Student: The target is a helix-turn-helix domain protein from Planctomycetia: MTPTRPRRPILADPASTRPAIPPEAPHGIEPMLSIADLARVLAVSRRLIERERAAGRLPRPDLQMGRCPRWRAETIRRWIETGGRA

The starting nanobody, numbered sequentially along its chain, is: QVQLQQSGGGLVQAGGSLRLSCAASGRTSSVNVVGWFRQAPGKEREFVGGIYILIDFITYADSVRGRFTISRDDAKATVYLQMNSLKPEDTAVYYCATKLRGGYRLRVENFSIWGQGTQVTVSS

A model of the two together, with the target as the first chain:
Amino acid sequence: MTPTRPRRPILADPASTRPAIPPEAPHGIEPMLSIADLARVLAVSRRLIERERAAGRLPRPDLQMGRCPRWRAETIRRWIETGGRA
Amino acid sequence: QVQLQQSGGGLVQAGGSLRLSCAASGRTSSVNVVGWFRQAPGKEREFVGGIYILIDFITYADSVRGRFTISRDDAKATVYLQMNSLKPEDTAVYYCATKLRGGYRLRVENFSIWGQGTQVTVSS
């Protein structure tokens, strides 16, 4: 539960205009996007992201932590550029 | 719960520049993707460019790449389309859009919230 998440209006609050990607962890692990992060960055429901993944239409995760897939933002940018272009 | 108000546009000579604005109001924290589209008379609405705000990724249609630039002002909850080196074929009504439904691709049918449109006319 994250009761403070609605507190960050991205466009109206300069203090919260930063990307969804968390800062680099102290152990040198590159920040990764979860399924929930993808839903936020793509502005769609989590259900839609999960449906697209089951259908094989998302890029392969860069990391699989058990049942928790993770994507680098760079992977998502490349995928959008190649698959989402008009 | 989100509204988009467009401004800018007008008449300009070929080679000129214009900046369009797309100001969001209401629940602006949910505006994470904005697309720009245009519709010339007798033609279908076509993609111009878009921004995925949370990953700071901007993409353009090939016909405008290098001439148009998308930017934003988060304090004003506004996304801009800077149009340079305008050509007569850029004449169209320009629309901004947000709130993807049914798909994550920047296609007309996937956006559910639209600005009211602004006319851009480029004369020879």

Tutor: All structures and binding effects here are model predictions, so experiments might show something different.

Student: The first mutation is Y104W, in the binder's CDR3, where the tyrosine rests against the target's L42, E52 and W79. How does it fare?

Tutor: It ranks better than the start and becomes the working design. The tryptophan keeps target L42 and W79, gives up E52, and reaches I80, G83 and G84. Its larger ring probably covers more of this mostly nonpolar patch.

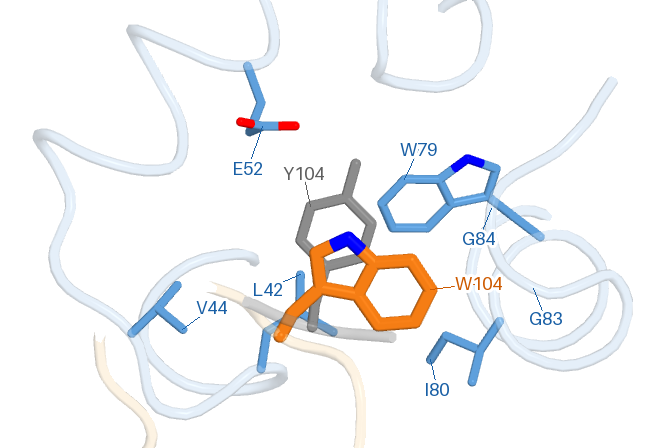
Y104W is shown near target L42, E52, W79, I80, G83 and G84, with the old side chain gray, the new one orange and target residues blue. The close-ups each come from a single predicted structure, whose polar contacts are dashed; the text goes by what most predictions agree on, which may be fewer bonds.

Student: In CDR2, F57 lies against the target's helical residues R77, I80 and E81. What does F57W do?

Tutor: This variant is inferior by the score, so F57 stays. The complex is too uncertain to read contacts from, though the double ring may be too bulky for this spot.

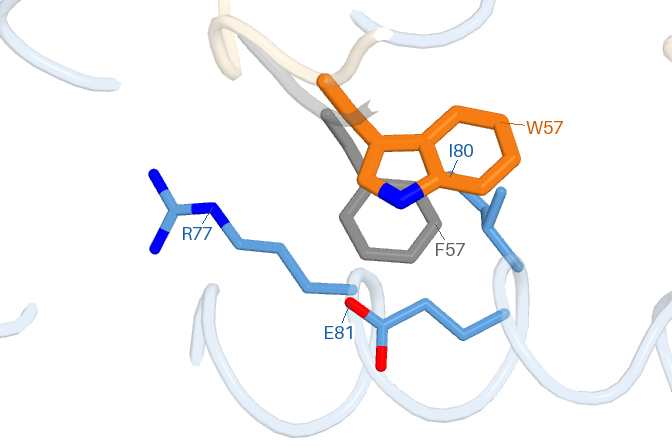
F57W is shown with target R77, I80 and E81.

Student: L54, also in CDR2, touches target P9, R40 and V41 in the working design. What about L54R?

Tutor: It is predicted to weaken binding and is dropped. No reliable binding arrangement emerges, so I can only infer that a positive charge sits poorly beside the target's R40 and nonpolar V41.

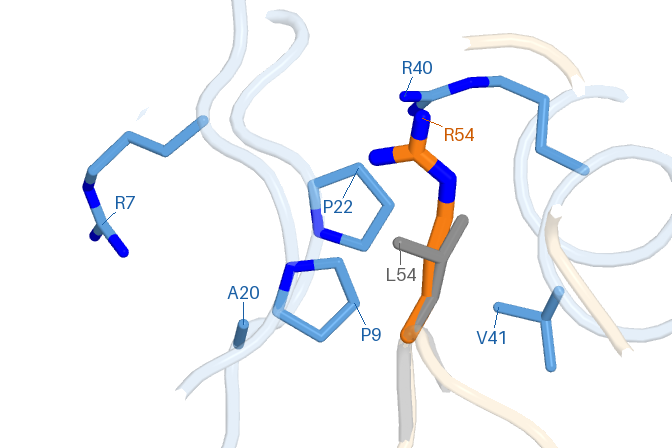
L54R, laid onto the earlier design's pose, is shown near target P9, R40 and V41.

Student: And L54M, with a nonpolar replacement for the leucine against those same residues?

Tutor: That ranks worse than the working design too. Methionine holds on to target R40 and V41 but loses P9, and the binder's L100 comes away from target V44. Being nonpolar seems insufficient here, and leucine's branched shape may fit better than a flexible, straight chain.

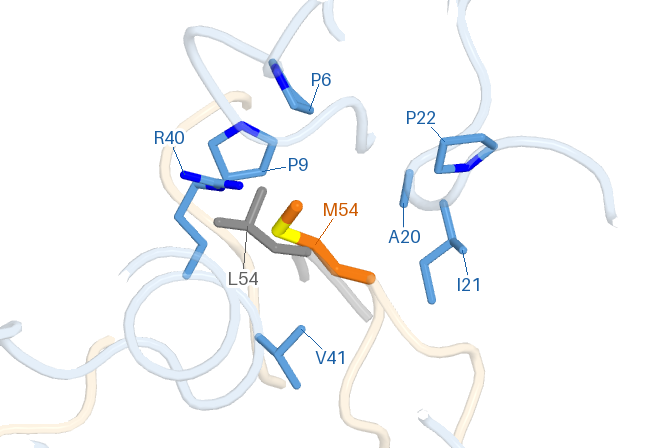
L54M is shown with target residues including P9, R40 and V41.

Student: D56 in CDR2 only grazes the target's P19. What happens with D56G?

Tutor: By the score it is inferior, and D56 is kept. The binder shifts on the target, leaving the glycine in faint contact with R8. Such marginal contacts don't explain the result, but glycine might loosen a loop whose neighboring residues need to be held in place.

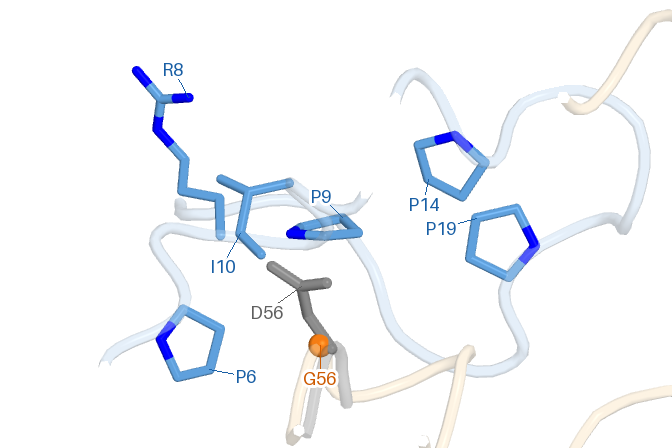
D56G is shown with target residues including R8 and P19.

Student: Back at F57, whose ring spans target R77, I80 and E81, how does F57M do?

Tutor: Weaker binding is predicted, so it is set aside. Methionine still meets target R77 and E81 but misses I80. Losing the one hydrophobic partner of the three is a plausible cost.

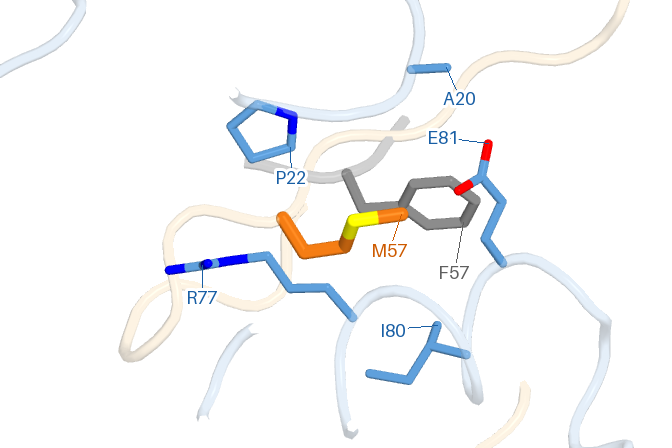
F57M is shown with target residues including R77, I80 and E81.

Student: What if that same phenylalanine becomes proline, F57P?

Tutor: The variant ranks about level with the working design, which stays as it is. Proline reaches all three target residues from a shifted pose. The binder's I55 gains target I76, while its V33 loses target L42, and those changes may offset each other. Position 57 apparently can do without an aromatic ring.

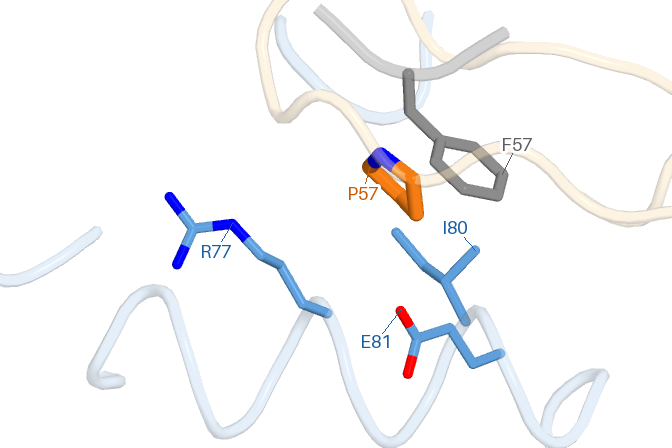
F57P is shown with target R77, I80 and E81.

Student: I55 in CDR2 sits against target V41, and its backbone forms a hydrogen bond with target R77. What is the outcome of I55V?

Tutor: It ranks worse, and isoleucine remains. The model cannot place this variant with confidence. Valine is just one carbon smaller, so perhaps that extra reach is needed to fill the space by target V41.

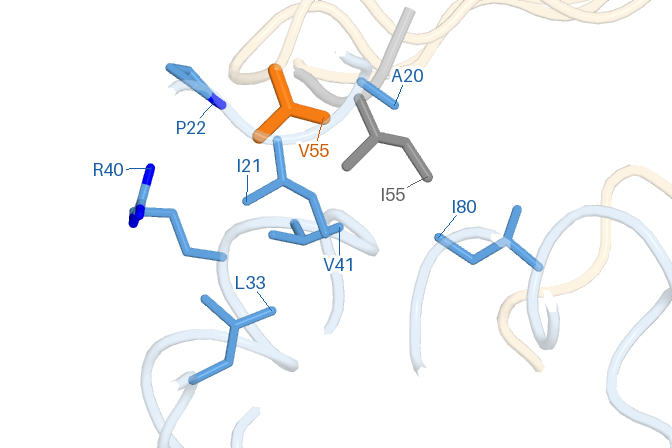
I55V is shown with target residues including L33, V41 and I80.

Student: The binder's Y52, in CDR2, nestles against target L42 and I80. How about Y52W?

Tutor: The prediction is weaker binding, so it is not carried forward. Tryptophan keeps both contacts and adds a hydrogen bond to the backbone of target L42, but the pose moves. The binder's V33 and W104 both lose L42, and its N32 loses a hydrogen bond to the target's R40 backbone. The bigger ring seems to gain locally at its neighbors' expense.

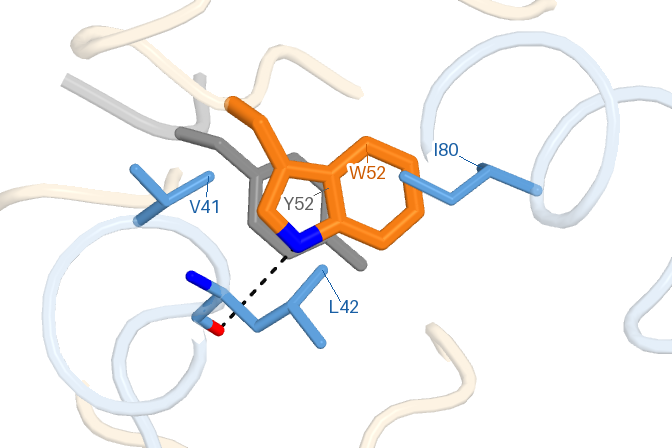
Y52W is shown with target V41, L42 and I80.

Student: L54G removes the side chain that touches target P9, R40 and V41. Where does that land?

Tutor: It is inferior to the working design by the score and is discarded. There is no trustworthy pose to inspect. Together with the arginine and methionine variants, it suggests that this site favors leucine's nonpolar bulk and shape.

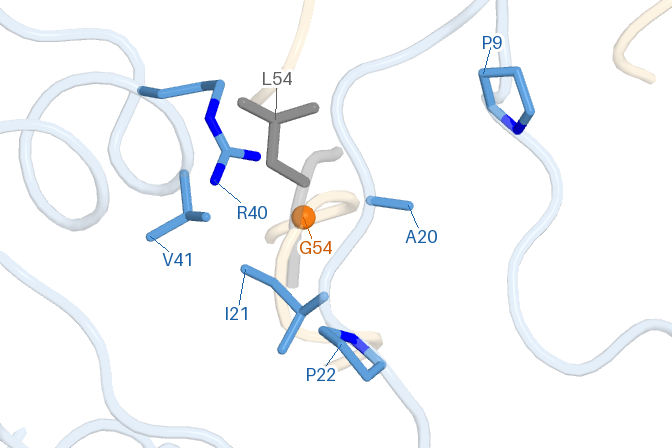
L54G is shown with target residues including P9, R40 and V41.

Student: R105 in CDR3 makes a hydrogen bond to the backbone of target G83. What comes of R105Y?

Tutor: It ranks worse, so arginine is retained. The predicted placement is doubtful, which leaves the cause open. Arginine's long, flexible side chain is well suited to donating a hydrogen bond to a backbone carbonyl, and tyrosine may be unable to match that geometry.

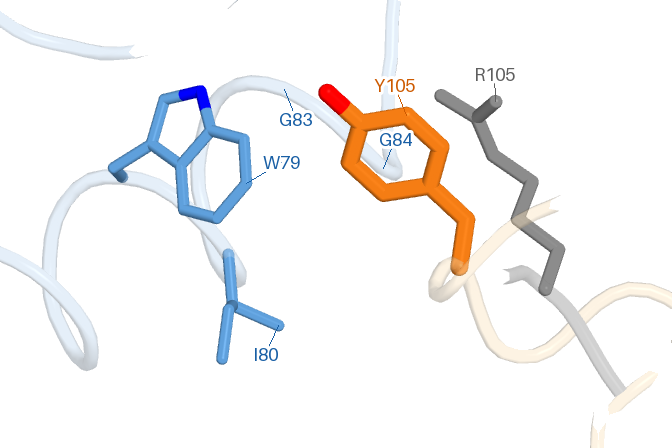
R105Y is shown with target W79, I80, G83 and G84.

Student: In CDR1, N32 is hydrogen-bonded to the backbone of target R40. What does N32K do?

Tutor: It is predicted to strengthen binding greatly, and it joins Y104W in the working design. Lysine lies against target R40 without the old hydrogen bond, and the binder settles into a different pose. The binder's K99 now contacts target A43 and forms a hydrogen bond with its backbone, while L100 leaves target V44. Since lysine and arginine are both positive, the gain more likely comes from this repositioning than from their pairing.

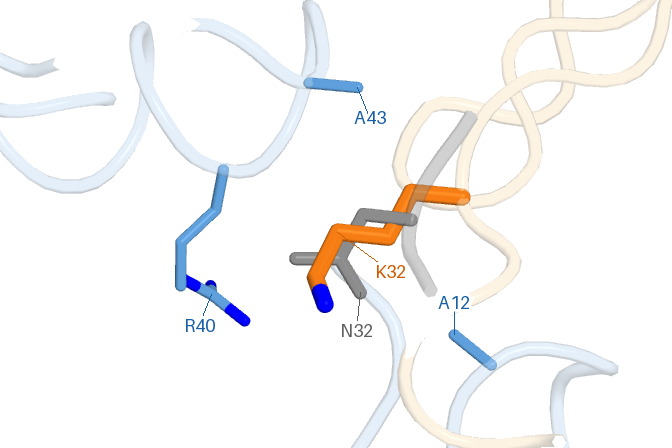
N32K is shown with target A12, R40 and A43.

Student: L100 in CDR3 now only brushes target A43. What is the result of L100F?

Tutor: That variant ranks far worse than the new working design and is dropped. Phenylalanine does press against target A43 and V44. However, the binder's K32 loses target R40, V33 loses L42, and framework D74 loses I10. Making room for the ring may disturb the fit across the interface.

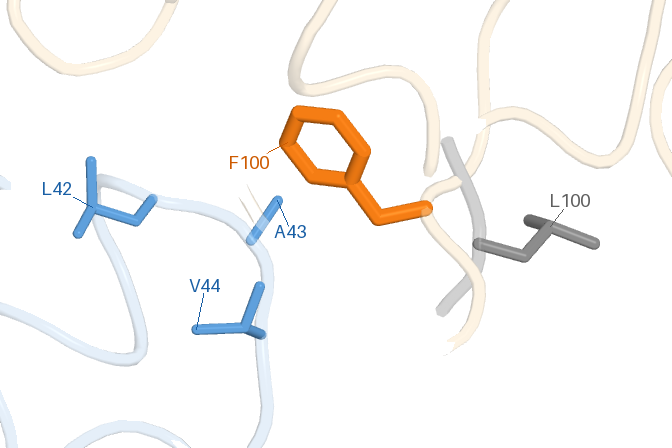
L100F is shown with target L42, A43 and V44, with the old binder laid onto the new pose.

Student: And L100V, putting a smaller residue at that light contact with A43?

Tutor: Predicted binding is essentially unchanged, so L100 stays. Valine also just skims target A43. The binder's T59 loses a hydrogen bond to target E81, R65 loses a salt bridge to the same residue, and D74 loses target I10, all with little net effect. Position 100 seems to contribute little directly, accepting a smaller side chain more readily than a bulkier one.

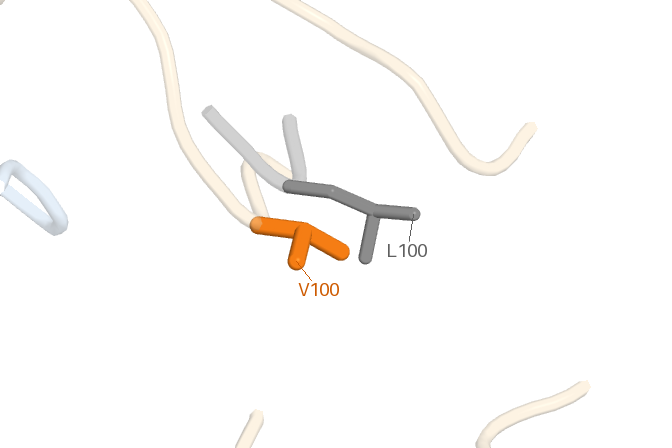
L100V is shown alone, with no target residue close enough to be drawn.

Student: V33 in CDR1 is tucked against target L42 and A43. How does V33N compare?

Tutor: By the score it is far inferior, and valine is kept. Asparagine makes a hydrogen bond to the target's L42 backbone, but valine's packing is gone and the pose shifts. The binder's K32 moves from target R40 to A43, L100 picks up V44, and T59 and R65 lose E81. Those E81 links also vanish in L100V at little cost, so the likelier problem is a polar group in a nonpolar spot.

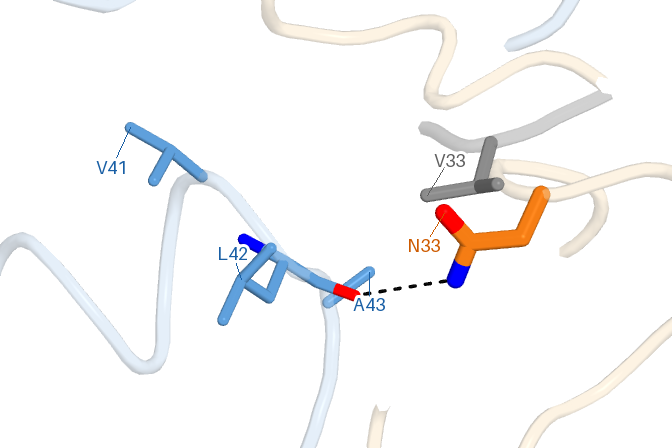
V33N is shown with target V41, L42 and A43.

Student: F57 still lies across target R77, I80 and E81. What about F57H?

Tutor: It is superior by the score and enters the working design. Histidine keeps all three contacts and adds a hydrogen bond to target E81. This comes despite the binder's K32 losing target R40, R65 losing its salt bridge to E81, and D74 losing I10. A compact ring with a polar nitrogen probably suits a surface where I80 sits between charged residues.

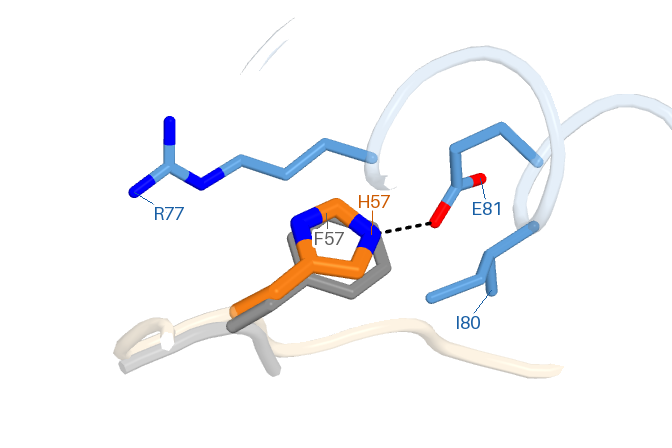
F57H is shown with target R77, I80 and E81.

Student: Which design is best overall?

Tutor: The one carrying Y104W, N32K and F57H. It ranks far better than the start, and its interface is predicted with confidence. Its sequence is: QVQLQQSGGGLVQAGGSLRLSCAASGRTSSVKVVGWFRQAPGKEREFVGGIYILIDHITYADSVRGRFTISRDDAKATVYLQMNSLKPEDTAVYYCATKLRGGWRLRVENFSIWGQGTQVTVSS

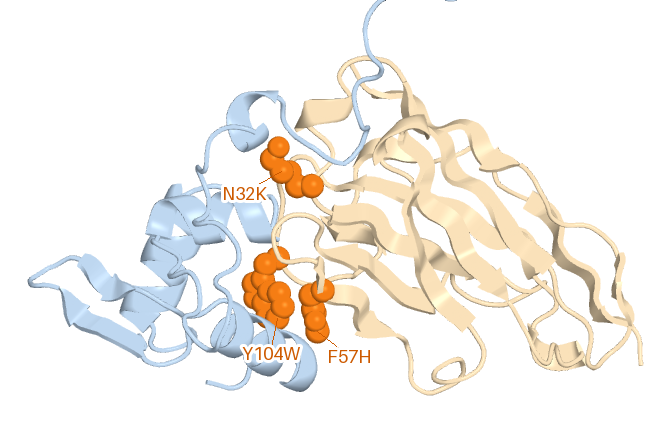
The whole final complex is shown with the target pale blue, the binder pale orange and the side chains that differ from the start as orange spheres.

Student: So what does this target want from a binder?

Tutor: The predictions favor close nonpolar packing around target V41, L42, A43 and I80. On the binder, that means valine at 33, tyrosine at 52, leucine at 54 and isoleucine at 55, plus a broad tryptophan at 104 that extends to target W79, G83 and G84.

Around that core they favor hydrogen bonds from the binder's H57 to target E81, K99 to the A43 backbone and R105 to the G83 backbone. Position 57 does best when it retains target R77, I80 and E81 while offering a polar group. Lysine is preferred to asparagine at 32, apparently for the pose it brings. The binder's I53 and nearby framework also meet the target's loop at I10 and L11, though no variant changes those binder residues.

The predictions argue against larger rings at 52, 57 and 100, methionine at 54 or 57, shrinking 54 or 55, glycine at 56 and tyrosine at 105. They also disfavor asparagine at 33 and arginine at 54. A new hydrogen bond appears to help when the surrounding packing survives, as with F57H, and to fall short when that packing is lost, as with Y52W and V33N.